# A helical minibinder against a bacterial DUF3303 protein

The target is a bacterial DUF3303 domain-containing protein, or possibly one domain of it.

Target sequence: MQFMLTWTLHPETFEEALQYFSQLTPEDDREQLGESVTLVGRWNDLVSRTGVAILESDDVSAVNDFCLKWTNVCDMKITPVMNDEKVRALGKSRS

Starting minibinder, 91 residues: SNPENARKLLKEAKKAVIKRLKSPNLDPSEEIVLKAFLRLSKEWIQGIEEGTLTQEDYIEIYKFLIRIYRVIPGVPAHFLRKAEKALAKAQ

Predicted complex (target, then binder):
């Protein structure tokens, strides 16, 4: 199952958040996400202090647990999403 | 607003923050918030010394102090109460 994660970093802590993230490696990302959550892709808009990521997991609690580690420094939203294959399959089934 | 009280509260919080940052098992947002406090408190103390802070700056100081004390586990309750009292007076 895929989740679209969107966030806005709080302005007053943004500098430290950027420095913290800049020191992370891909292995650190995997450790923070845990074994049951996969990062499909992540993009940041540093000018607006926003970002988006696609996470893949069958464990919604693990997705939330990851996000809750960050809620003191950003506002986050988790939205279940469908890839093109799933959307097309759903559309065909509705005919 | 009371500049000397704000300076006193900032220095008190700095001790608690330095102690927490030396401890293990920091979550990302905890580490980020506490490090941001160390940077901001230096700027705020300088502003107090120069007399350049506005009332809105003091409100921001007290709000951040409350945020710090809610992040650090096991903080004595009177630290949070002092920051809350200062915020109420500033608003």
């Amino acid at each position: 199952m895929q989740f679209m994660l969107t966030w806005t970093l709080h302005p007053e802590t943004f500098e430290e958040a950027l420095q913290y993230f800049s020191q992370l490696t891909p292995e650190d990302d995997r450790e923070q996400l845990g074994e049951s959550v996969t990062l499909v892709g992540r993009w940041n808009d540093l000018v607006s202090r926003t970002g988006v990521a696609i996470l893949e997991s069958d464990d919604v609690s693990a997705v939330n647990d990851f996000c809750l580690k960050w809620t003191n420094v950003c506002d986050m939203k988790i939205t279940p999403v469908m890839n093109d294959e799933k959307v097309r399959a759903l559309g065909k089934s509705r005919s | 607003s009371n500049p000397e009280n704000a300076r006193k509260l900032l220095k008190e919080a700095k001790k608690a923050v330095i102690k927490r940052l030396k401890s293990p098992n920091l979550d990302p947002s905890e580490e980020i918030v506490l490090k941001a406090f160390l940077r901001l408190s230096k700027e705020w103390i300088q502003g107090i010394e120069e007399g350049t802070l506005t009332q809105e700056d003091y409100i921001e100081i007290y709000k951040f102090l409350i945020r710090i004390y809610r992040v650090i586990p096991g903080v004595p309750a009177h630290f949070l109460r002092k920051a809350e009292k200062a915020l109420a007076k500033a608003q």

The target's site combines helical residues, including E15, E16, A17, Y20, K69 and W70, with loop residues H10, E12, T13, N72 and V73. The binder met it through helices 2 and 3. All structures and binding effects described here were computed, not measured. Each variant was built on the current lead, initially the starting design, and compared with it.

## The polar edge and the aromatic patch

E31I+A36I+F64Q+R67I lowered predicted affinity. Both helix 2 isoleucines kept their predecessors' contacts, but helix 3 let go. Q64 lost the phenylalanine's packing against target E12 and T13, and I67 could not replace the arginine's bonds to target H10, E12 and N72. Binder R39 also lost its polar contacts.

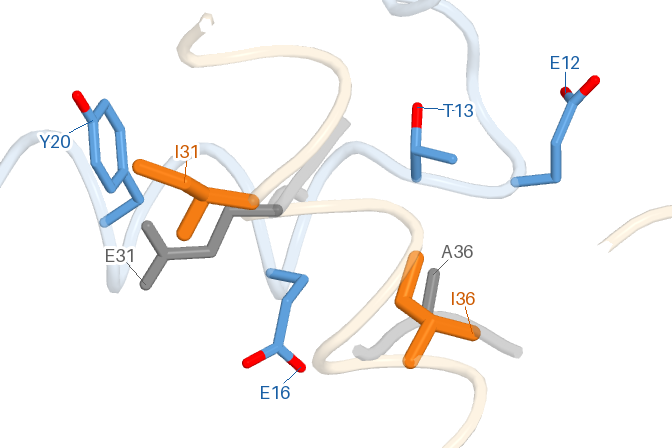
A36I and E31I near target E12, T13, E16 and Y20, with old side chains gray, new ones orange and target residues blue. The close-ups each come from a single predicted structure, whose polar contacts are dashed; the text follows the consensus of the predictions, so the two can differ.

P28W+R39K underperformed in silico. In helix 2, tryptophan reached the same target residues as proline: Y20, K69 and W70. Lysine, though still positive, lost the arginine's salt bridge to target E16 and hydrogen bond to the E12 backbone, suggesting that reach and geometry mattered there.

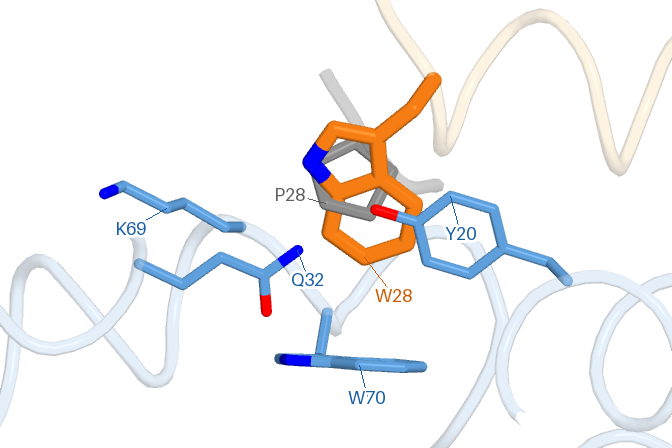
P28W beside target Y20, K69 and W70.

P28V+E31Q+R39Y+R67K was disfavored by the calculation. Binder V28 lost target K69, Q31 only grazed Y20, and Y39 made no lasting contact. K67 kept the bonds to target E12 and N72 but not H10. The losses were too scattered to blame on one mutation.

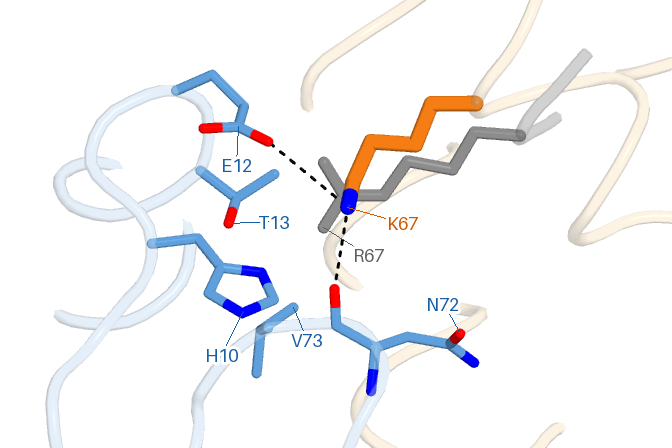
R67K near target H10, E12 and N72.

## The hydrophobic center and its neighbors

With E31I+I32W, predicted affinity decreased sharply, and the complex could not be modelled reliably. Binder I32 had nestled among target E16, A17, Y20, W70 and V73. Tryptophan was probably too large for that space, although E31I may have contributed.

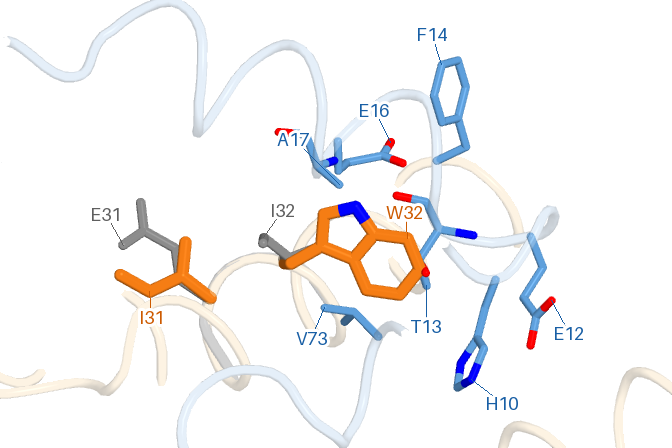
I32W and E31I laid onto the earlier design's pose, near target T13, E16, A17 and V73.

R67K+F79Y increased predicted affinity and became the current lead. K67 retained the hydrogen bond to the target N72 backbone while giving up H10 and E12, and position 79, in helix 4, stayed out of contact. The contacts did not explain the gain.

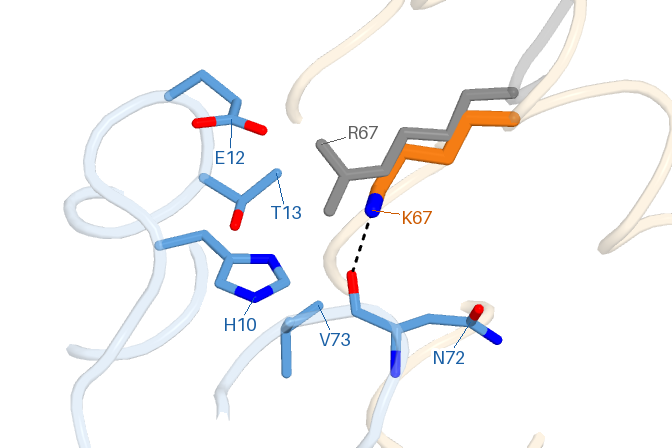
R67K beside target H10, E12 and N72.

I32N+V33A was predicted to be strongly deleterious, leaving no trustworthy binding mode. Asparagine put a polar amide where isoleucine had made largely hydrophobic contacts, and alanine shortened the binder valine that had rested against target N72. Either could have undermined the center.

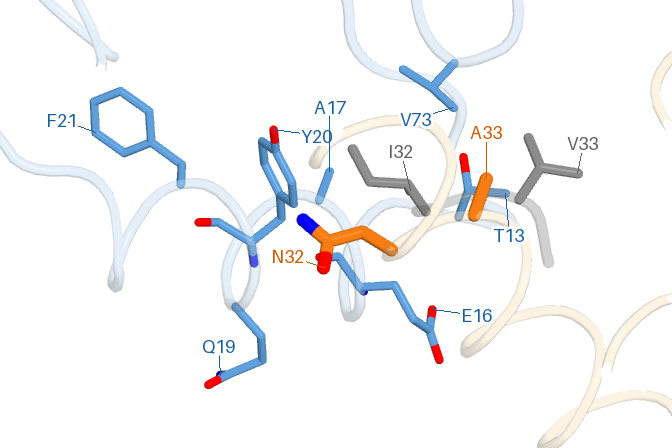
I32N and V33A laid onto the earlier design's pose, near target A17, Y20 and V73.

Predicted affinity was much lower for V33A+K35P. Binder A33 lost target N72 and merely brushed T13 and V73, while P35 kept little of the lysine's contact with target E16. Proline also lacks a backbone NH and may have distorted helix 2.

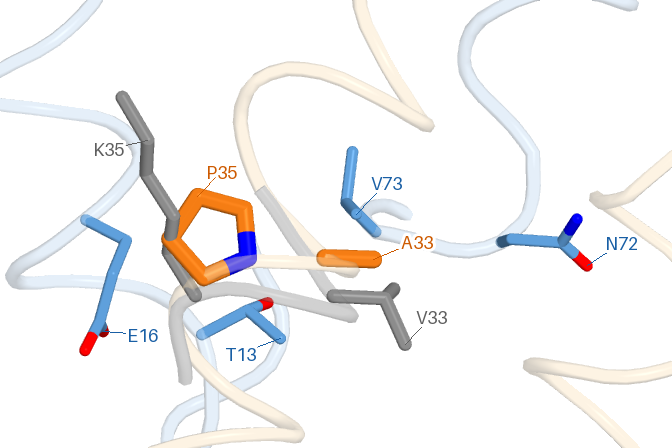
V33A and K35P near target T13, E16, N72 and V73.

V33W+R39E underperformed badly in silico, and its placement on the target was uncertain. Binder R39 had formed salt bridges with target E15 and E16, so glutamate would be expected to turn attraction into repulsion. Tryptophan may also have crowded target N72.

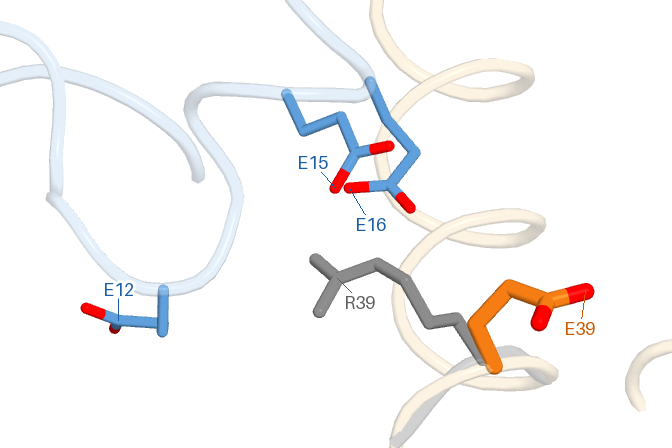
R39E laid onto the earlier design's pose, facing target E12, E15 and E16.

## Helix 3 and the target loops

I45M+E49K+K67N+R70K decreased predicted affinity. Of these binder positions, only 67 had been in steady contact. The shorter asparagine lost the hydrogen bond to the target N72 backbone, a plausible cost that new contacts from binder D27 and P28 to target K69 apparently did not offset.

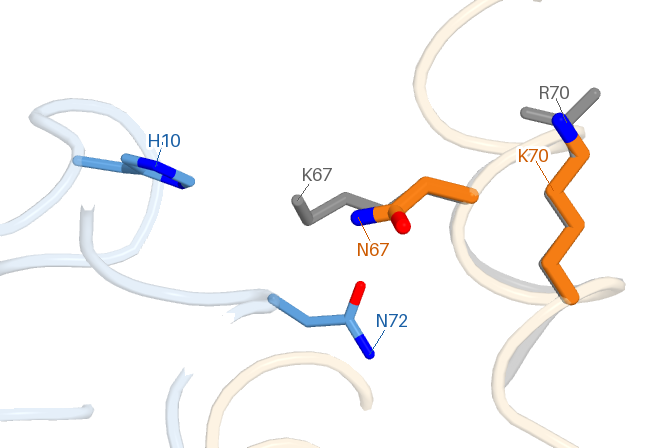
K67N and R70K near target H10 and N72.

The calculation strongly disfavored V33A+K67I. Both mutations weakened the hold on target N72: alanine withdrew the valine's packing, and the isoleucine side chain could donate no hydrogen bond. Binder R39 also lost its salt bridge to target E15.

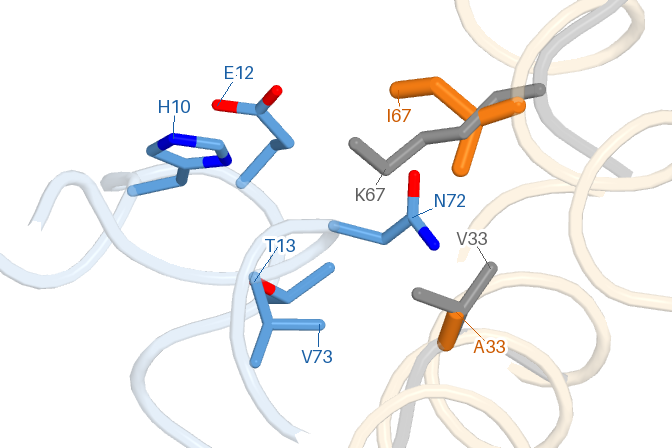
K67I and V33A near target H10, N72 and V73.

## The rim of the interface

A16V+E31L outperformed the current lead in silico and replaced it. Binder position 16, in helix 1, lay outside the interface, L31 lost the glutamate's contact with target Y20, and binder I32 lost W70. Removing a negative charge near an acidic surface may have helped, but the contacts offered no explanation.

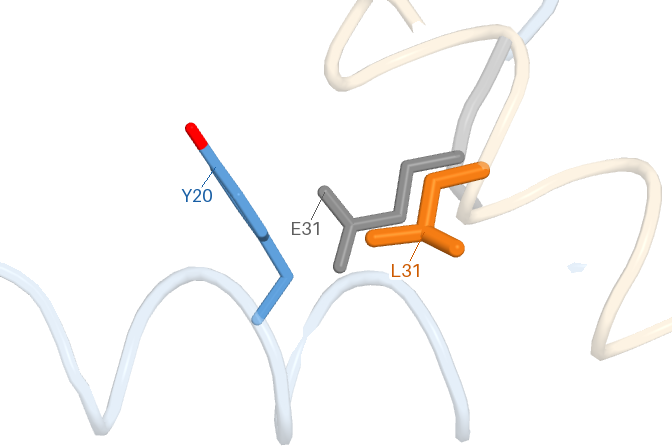
E31L beside target Y20.

I45R+K67R was predicted to be deleterious. Binder K67 by now bonded to both target H10 and the N72 backbone, and arginine did the same. R45 stayed away from the target, and some contacts were gained elsewhere, so the cause was unclear.

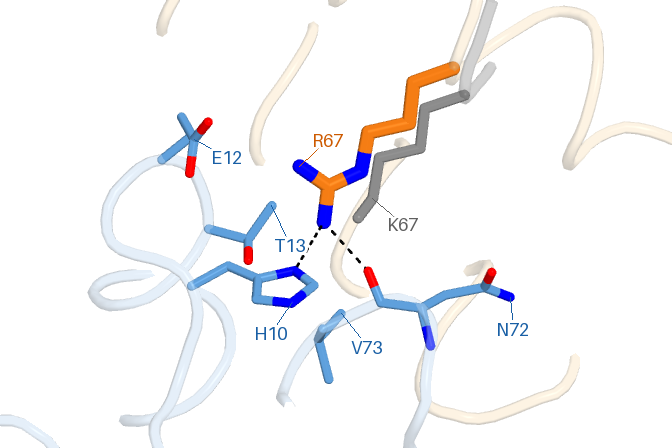
K67R near target H10, E12 and N72.

Predicted affinity was higher with S29A+S41G+E60K+V71I, which became the current lead. Binder A29 gave up the serine's hydrogen bond to the target K69 backbone but still sat against W70 and V73, nonpolar neighbors suited to a methyl group. In helix 3, I71 kept the valine's contact with target N72, while positions 41 and 60 made none. No single mutation could be credited.

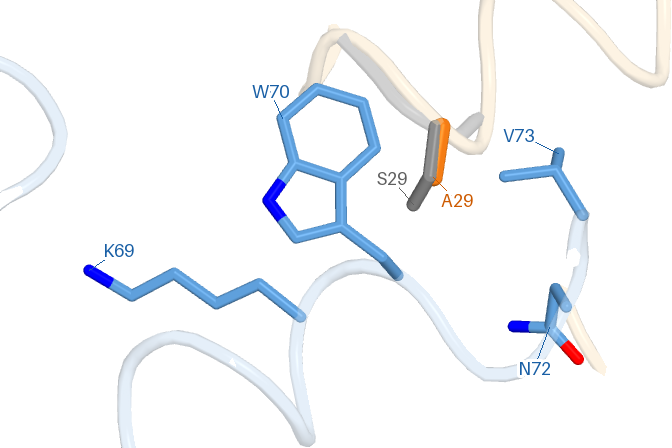
S29A among target K69, W70, N72 and V73.

## The acidic patch and the helix 2 face

R39Y+L40K caused a large decrease in predicted affinity. Tyrosine only skimmed target E16, forfeiting the arginine's salt bridge and its bond to the E12 backbone. K40 lost the leucine's packing against target E12 despite its complementary charge, and a new salt bridge from binder K67 to E12 did not make up the difference.

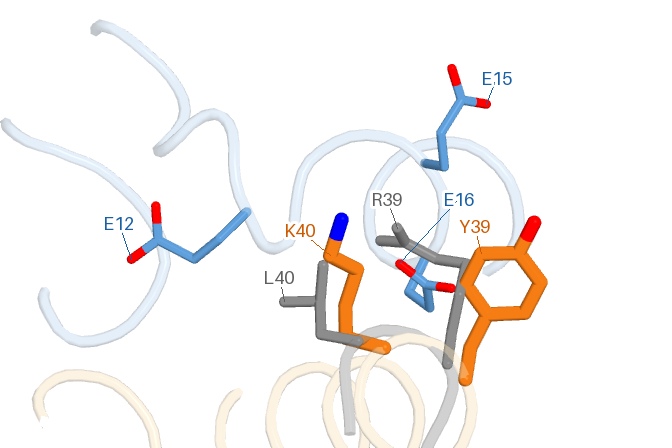
R39Y and L40K facing target E12, E15 and E16.

I32K+R39K+K67R+I71L was heavily disfavored by the calculation, with no dependable docked structure. The other mutations were conservative, but I32K placed a charge where isoleucine had met target A17, Y20 and V73, making it the likeliest cause.

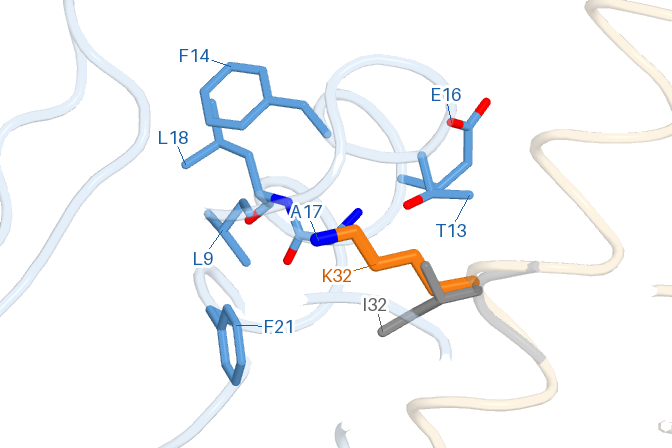
I32K laid onto the earlier design's pose, near target T13, E16 and A17.

For A29L+A36G+L40A+F64A, predicted affinity fell steeply. Binder L29 gained target Y20 and K69 but lost V73, and P28 lost W70. The three truncations stripped most of the packing around target E12, T13 and E16, suggesting that even this polar stretch needed nonpolar cover.

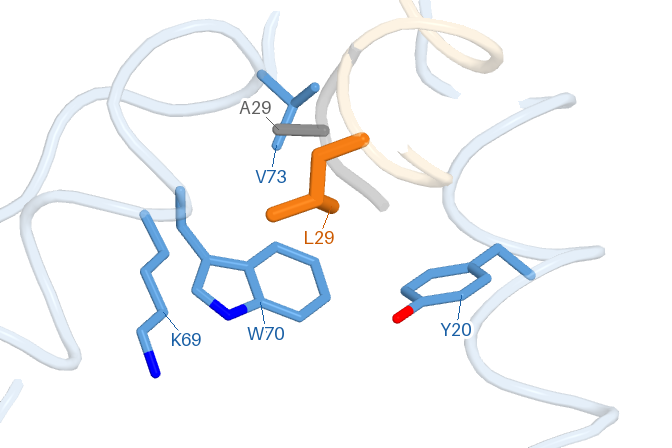
A29L among target Y20, K69, W70 and V73.

A29S+G41S+K67R+I71M markedly underperformed in silico. Binder S29 gained hydrogen bonds to target K69 and N72, R67 added a salt bridge to E12, and position 41 remained out of contact. However, R67 and M71 lost most of their predecessors' packing against N72. That loss may have mattered; the extra polar bonds did not secure a better prediction.

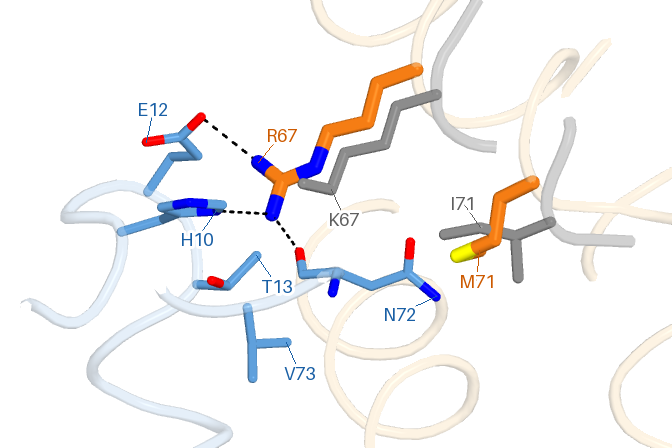
K67R and I71M near target H10, E12 and N72.

## What this target wants from a binder

The best design carried A16V+S29A+E31L+S41G+E60K+R67K+V71I+F79Y. It far outperformed the start in silico, and its interface was predicted with confidence.

Final sequence: SNPENARKLLKEAKKVVIKRLKSPNLDPAELIVLKAFLRLGKEWIQGIEEGTLTQEDYIKIYKFLIKIYRIIPGVPAHYLRKAEKALAKAQ

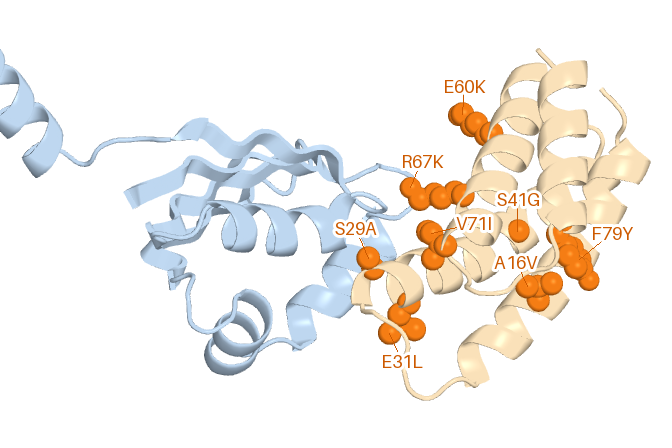
The final complex, with the target pale blue, the binder pale orange and side chains that differ from the start as orange spheres.

Because mutations always came in groups, individual preferences remain inferences. The predictions favor a compact nonpolar face on binder helix 2: I32 against target A17, Y20 and V73, with P28 and A29 beside W70. Binder A36, L40 and F64 cover the stretch around target E12, T13 and E16, while branched V33 and I71 flank N72.

They also favor two positive binder residues: arginine at 39 for target E16 and the E12 backbone, and lysine at 67 for H10 and the N72 backbone.

The calculations argue against bulky, polar or charged replacements for binder I32, any of the tested substitutions at V33 or R39, uncharged residues at 67, and trimming the nonpolar cover. Added hydrogen bonds and salt bridges alone were a poor guide to predicted affinity.